Interviewer: A lysine on one of the target's strands meets both aspartate and tryptophan side chains from our nanobody's CDR3 loop. The target is a Roadblock/LAMTOR2 domain-containing protein from Selaginella moellendorffii.

Its sequence is: MQYVSEETLKSISSHKGIVGTILTDSLGIPIKSSMDHATTTQYARYVALIVMKSKNLAADIEPTDTMMLVRVRTKLHELIVVPSEDYYIIIVQKVVVGDEHQHHQHHHQRQ

The starting nanobody is: QVQLQESGGGLVQAGGSLRLSCAASGSSFSKDYQGWYRQAPGKQRELLASISDQGKKAYADSVKDRFTISRDNAKNTVYLQINSLKPEDTAVYYCNSIKKDPGSWYDFYWGQGTQVTVSS

Backbone model:
Amino acid sequence: MQYVSEETLKSISSHKGIVGTILTDSLGIPIKSSMDHATTTQYARYVALIVMKSKNLAADIEPTDTMMLVRVRTKLHELIVVPSEDYYIIIVQKVVVGDEHQHHQHHHQRQ
Amino acid sequence: QVQLQESGGGLVQAGGSLRLSCAASGSSFSKDYQGWYRQAPGKQRELLASISDQGKKAYADSVKDRFTISRDNAKNTVYLQINSLKPEDTAVYYCNSIKKDPGSWYDFYWGQGTQVTVSS
């Protein structure tokens, strides 16, 4: 059974800043990954629960709305979970250092 | 391409033991990672034990004193010995095989599962 084409997964994974891409079934069970098994399992372990709770939140706020994706941003990475009817795509992306454009030691900054 | 079949589940009394088997076909068995997972109703599928292509074993903390993974490459079979069973071990047990293709992608193959039911 074909969930998402291999070409599509490779295309997603080729974007700059992508650390890894994981395809799971709709229960969050890994099918294909660009990362090793231990790392894949770590990222996928709670995905189905996160998706379920996030869908519930969106529906509680507005019952006619539809959740499209979930983002979890940490200091080092952004996890992007894109659910579909039959599968989830998990994308792990590096966080871009946004407002820091110089390496000036001990410069004060206003907030 | 890879087909996995678990066996050895069943009904067992608390304190008992079972030996689960996972027979693989359609692949080079000795080059893959194999693992055992379980999933109770309403719970997430959890990794219990794994064995690498070089024979390195790893276990979840919750089962490391009671479960043992092993592999027989001649029979293309991986085993999970599950001892001192408790009612909370009741679940469907799945084996998997993880193959790395030449493009650095990992393919996960799963069996259909075998039910383990532990009665008090």

How do they fit together?

Designer: The structures are computed, and every verdict on binding is a prediction from a modeled interface, not a measurement. Numbering runs sequentially along each chain, without an antibody scheme.

That lysine is target Lys32, which forms salt bridges with binder Asp101 and Asp107. Binder Trp105 lies between the target's strands and a helix, while the backbones of binder Tyr106 and Phe108 hydrogen-bond to target Ser33 and Ile31, respectively.

Interviewer: Before I put F108W on the order sheet, does it hurt binding?

Designer: No, it's predicted to help. Like phenylalanine, tryptophan rests against target Pro30, Ile31, His37 and Thr40 and keeps the backbone bond. With the same partners, my inference is that the larger ring covers this patch more fully. This becomes the working design.

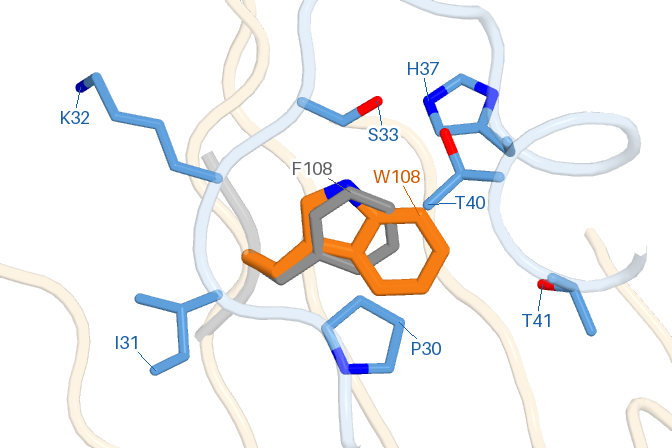
F108W near target Pro30, Ile31, His37 and Thr40, with the old side chain gray, the new one orange and target residues blue. Only one of the repeated predictions is pictured each time, with dashes for its possible hydrogen bonds; only those that persist from model to model count as bonds in the text.

Interviewer: What does D101E+W105Q+Y106F do to affinity?

Designer: It lowers predicted affinity sharply. Binder Trp105 spans target Leu9, Lys10, Thr21 and Lys32 through Ser34, whereas glutamine reaches only Ser34. Binder Glu101 loses the salt bridge, and Phe106 keeps its backbone bond but lies against only target Met35. Losing the big ring plausibly matters, though the substitutions aren't separated here.

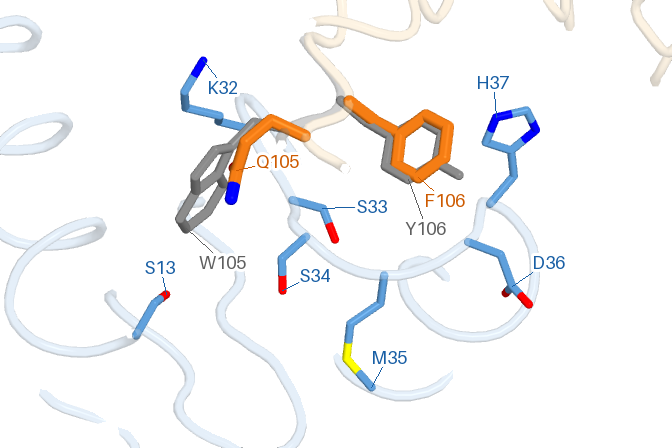
Y106F and W105Q beside target Ser13 and Lys32 through His37.

Interviewer: Would swapping the working design for the W105H+W108M mutant improve our hit?

Designer: No, a large predicted setback. Both binder tryptophans give way to smaller side chains, which may cover their patches poorly. The mutant can't be placed reliably on the target, so there are no new contacts to interpret.

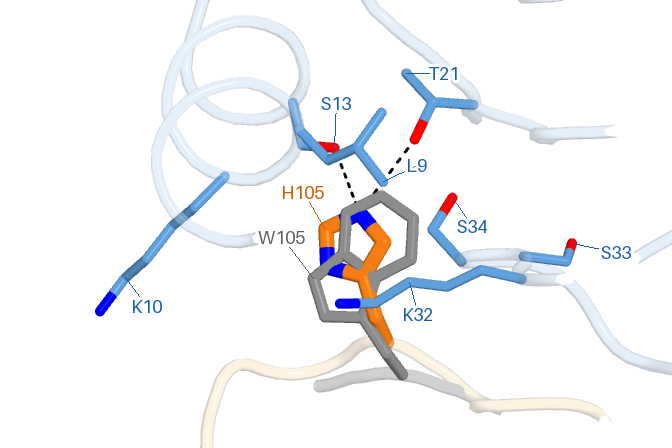
W105H among target Leu9, Lys10, Ser13, Thr21 and Lys32 through Ser34.

Interviewer: Before I order Y33T+W105D+Y106W, does it hurt binding?

Designer: Yes, modeled binding suffers badly. Binder Thr33 still meets target His37, but Asp105 retains only target Lys32. Binder Trp106 holds target Ser33 while giving up Ser34 through Asp36. A short carboxylate seems a poor replacement for a broad ring, although it can't take the blame alone.

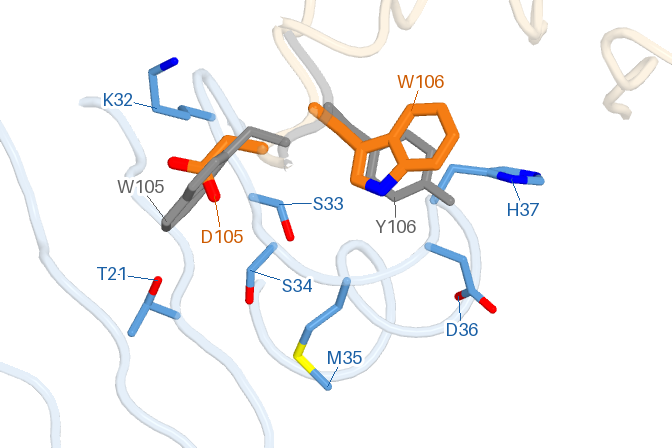
Y106W and W105D with target Thr21 and Lys32 through His37.

Interviewer: What does D101N do to affinity?

Designer: Nothing meaningful; predicted affinity holds steady. The neutral amide gives up the salt bridge to target Lys32, but also removes a negative charge near target Glu6. Those effects may cancel. The working design keeps its aspartate.

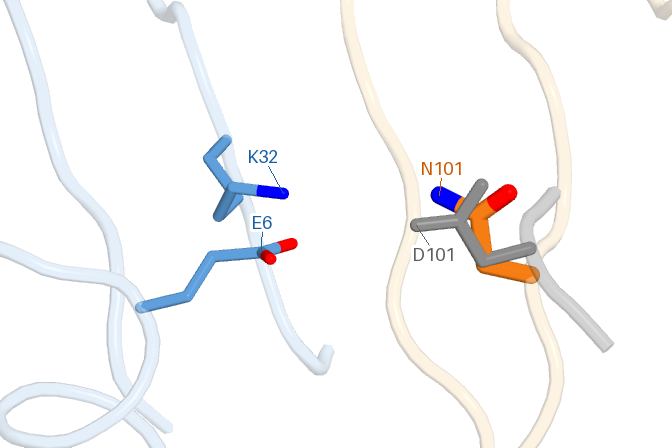
D101N near target Glu6 and Lys32.

Interviewer: Would switching to Y106P+D107E improve our hit?

Designer: No, the prediction is a major setback. Proline preserves the backbone bond to target Ser33 but loses tyrosine's packing along Ser33 through Asp36. Binder Glu107 touches target Lys32 without a salt bridge, and binder Asp101 loses its bridge too. A stiffer backbone and a longer acid may together disturb the loop's fit.

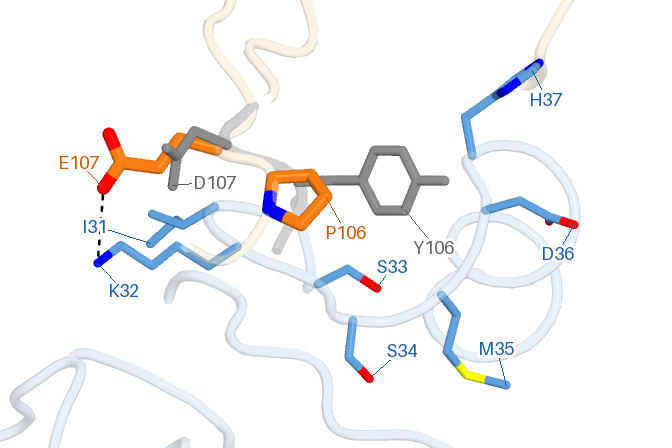
Y106P and D107E along target Ile31 through His37.

Interviewer: If I order W105E alone, does binding suffer?

Designer: Yes, it's predicted to weaken. Glutamate touches target Ser34 and hydrogen-bonds to its backbone, but abandons the ring's other partners, including target Leu9, Lys10 and Thr21. This isolates binder position 105, and suggests that a new hydrogen bond doesn't repay the lost burial.

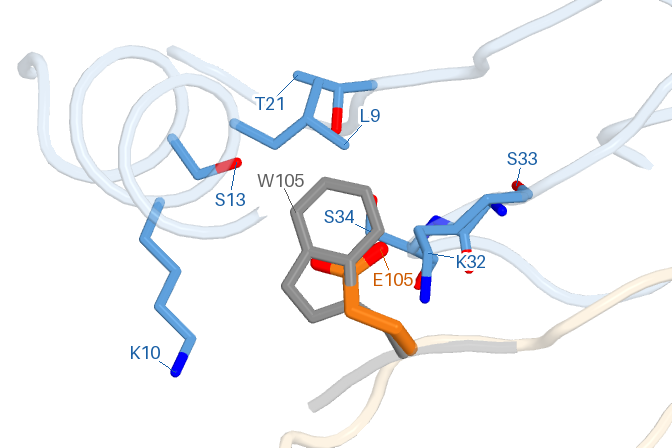
W105E amid target Leu9, Lys10, Thr21 and Ser34.

Interviewer: And what does W105F do to affinity?

Designer: Computed affinity stays about level. Phenylalanine keeps target Leu9, Lys10, Ser33 and Ser34, loses Thr21 and Lys32, and adds Glu6. Compared with glutamate, it suggests that an aromatic ring reaching the helix is enough. Tryptophan stays in the working design.

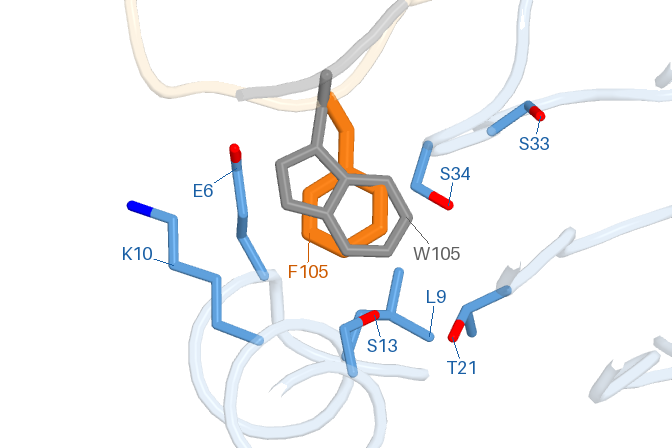
W105F with target Glu6, Leu9, Lys10, Ser33 and Ser34.

Interviewer: Would the Y33K+D107P+W108N mutant be an improvement?

Designer: No, a severe predicted setback, with no dependable bound arrangement to explain it. Chemically, it removes the binder ring beside target His37, an acid paired with target Lys32, and the tryptophan covering target Pro30 and Ile31. Any of those losses could contribute.

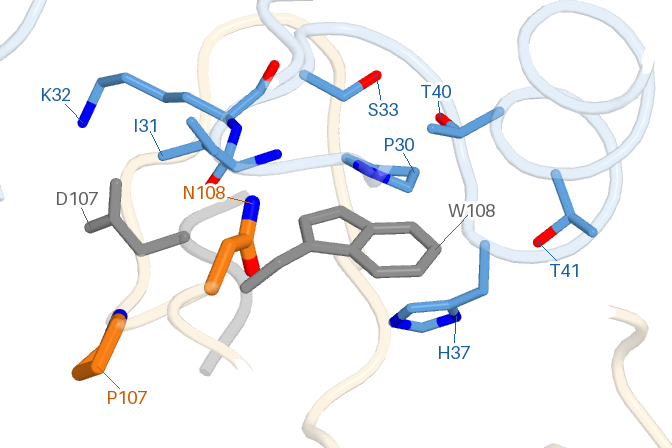
W108N and D107P, laid onto the earlier design's pose, near target Pro30 through Ser33, His37 and Thr40.

Interviewer: Before K31I+Y33T+S104G goes on the order sheet, does it hurt binding?

Designer: No, it's expected to help, and it becomes the working design. Locally, little changes: binder position 31 still lacks a lasting contact, 104 still grazes target Ser34, and 33 still meets target His37. But that histidine gains a hydrogen bond from binder Tyr37 and packing from binder Leu47, both framework residues. Perhaps the smaller threonine lets the framework approach, or glycine relaxes the loop. None is isolated, and Y33T also appears in an earlier mutant that fares badly.

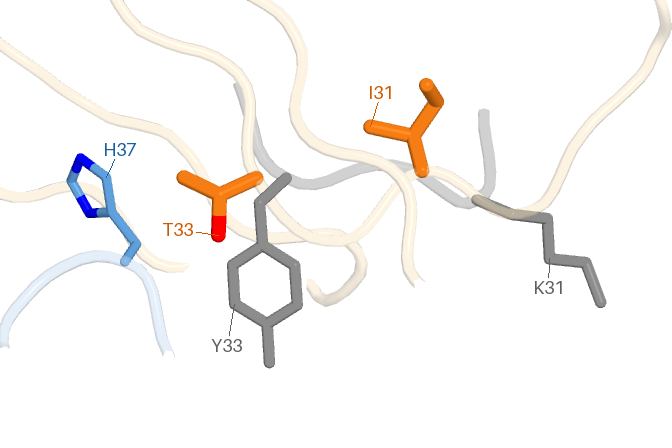
Y33T and K31I with target His37.

Interviewer: On this background, what does D101N do to affinity?

Designer: Again, nothing meaningful in the prediction. Asparagine only brushes target Lys32, and the repulsion from target Glu6 disappears along with the salt bridge. The same trade seems to apply, so binder Asp101 remains.

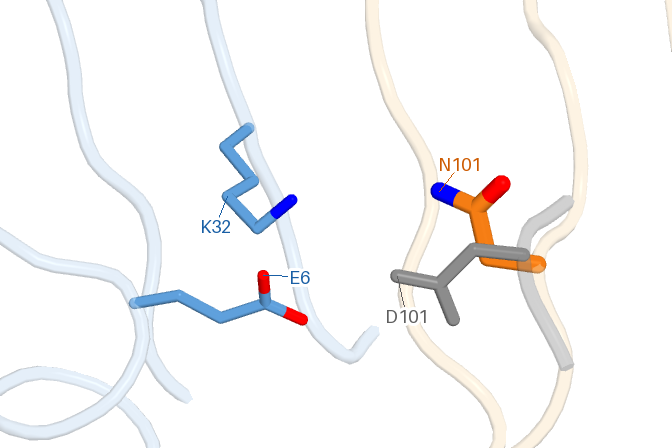
D101N beside target Glu6 and Lys32.

Interviewer: Would swapping in Y106D+W108I improve our hit?

Designer: No, modeled binding falls steeply. Both backbone bonds survive, but binder Asp106 loses the packing along target Ser33 through Asp36, and binder Ile108 no longer reaches target His37 or Thr40. The binder's Leu47 contact and Asp101 salt bridge also go. Backbone pairing apparently needs side-chain coverage around it.

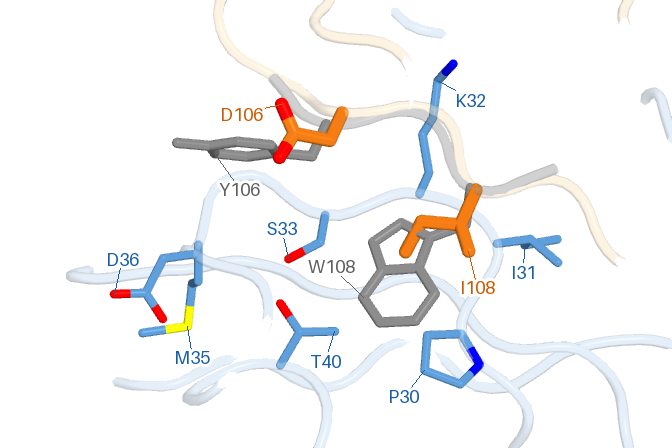
W108I and Y106D near target Pro30 through Ser33, Met35, Asp36 and Thr40.

Interviewer: Before I order I98V+K99E, does it hurt binding?

Designer: No, predicted binding improves, and both substitutions join the working design. The shorter valine only skims target His37, where isoleucine sits against it, and binder position 99 has no persistent contact with either charge. The contacts don't explain this gain.

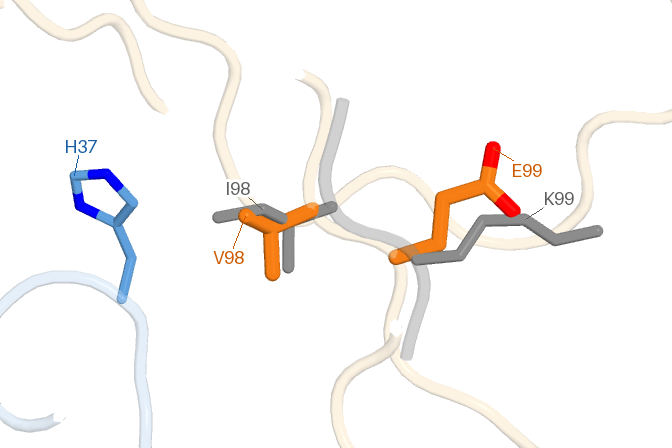
I98V and K99E with target His37.

Interviewer: What does D101E do to affinity?

Designer: Predicted affinity holds steady. The longer acid keeps both the bridge to target Lys32 and the unfavorable proximity to target Glu6. The working design is unchanged. This hints that the earlier loss with D101E+W105Q+Y106F owes more to the other substitutions, though the background differs.

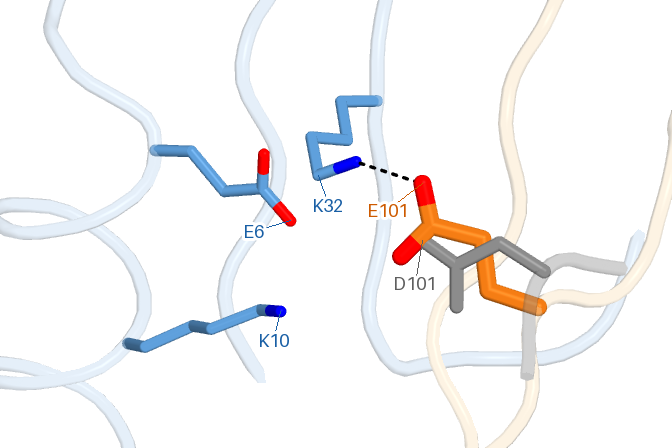
D101E near target Glu6, Lys10 and Lys32.

Interviewer: Would moving to T33D+D101R+D107S improve our hit?

Designer: No, a predicted setback. Binder Asp33 still meets target His37, but both salt bridges to target Lys32 vanish: arginine finds no stable partner, and serine only grazes target Ile31 and Lys32. Binder Val98 gains packing on the histidine while Leu47 loses it. Binder Gln44 loses its bond to target Arg45's backbone, and binder Trp105 leaves target Ser13. Since neutralizing position 101 alone is tolerated, I suspect the loss of both acids, without excluding the newly introduced charges.

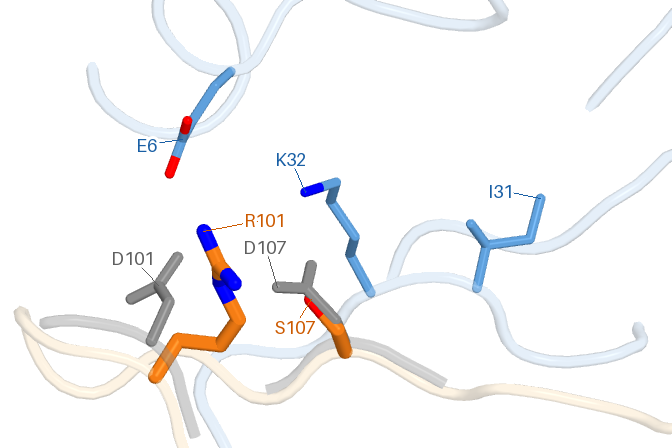
D107S and D101R beside target Glu6, Ile31 and Lys32.

Interviewer: Before I add T33I+W105F to the order, does it hurt binding?

Designer: No, it's computed to be essentially neutral, so the working design stands. Isoleucine meets target His37 as threonine does. Phenylalanine gives up target Ser13 and Thr21 but keeps Leu9, Lys10 and Lys32 through Ser34, while binder Tyr37 loses a hydrogen bond to target Thr41. Again, the smaller aromatic seems sufficient.

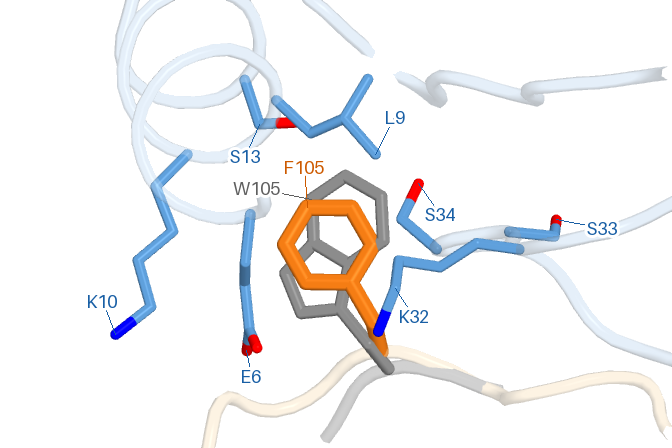
W105F among target Leu9, Lys10, Ser13 and Lys32 through Ser34.

Interviewer: Which design comes out best overall?

Designer: The one carrying K31I+Y33T+I98V+K99E+S104G+F108W. It's predicted to bind far better than the start, with a confidently modeled interface.

Its sequence is: QVQLQESGGGLVQAGGSLRLSCAASGSSFSIDTQGWYRQAPGKQRELLASISDQGKKAYADSVKDRFTISRDNAKNTVYLQINSLKPEDTAVYYCNSVEKDPGGWYDWYWGQGTQVTVSS

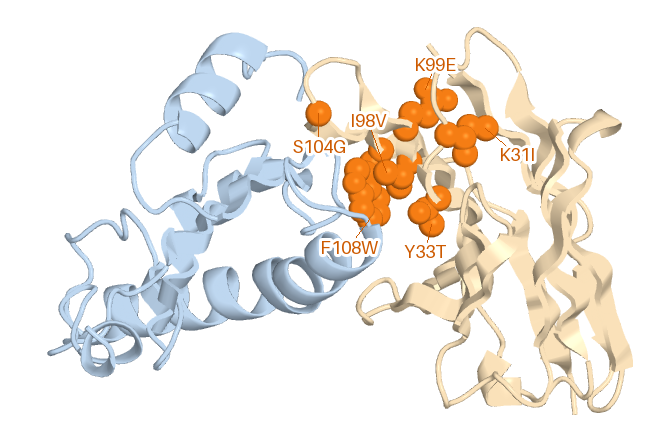
The whole final complex, with the target pale blue, the binder pale orange and side chains that differ from the start as orange spheres.

Interviewer: So what does this target want from a binder?

Designer: The predictions favor a CDR3 that pairs its backbone with target Ile31 and Ser33 and surrounds that pairing with rings. On the binder, that means tryptophan or phenylalanine at 105 reaching the helix, tyrosine at 106 along the target's loop, and tryptophan at 108. Aspartate at 107 appears to suit target Lys32, though the evidence for 106 and 107 comes only from combined substitutions.

Binder position 101 accepts aspartate, glutamate or asparagine. Threonine or isoleucine fits at 33, with framework Tyr37 and Leu47 also engaging target His37, and binder Val98 and Glu99 are favored as a pair. The predictions argue against trading the CDR3 rings at 105, 106 and 108 for small or charged side chains, and against combinations that put proline at 106 or 107 or leave target Lys32 without a salt bridge.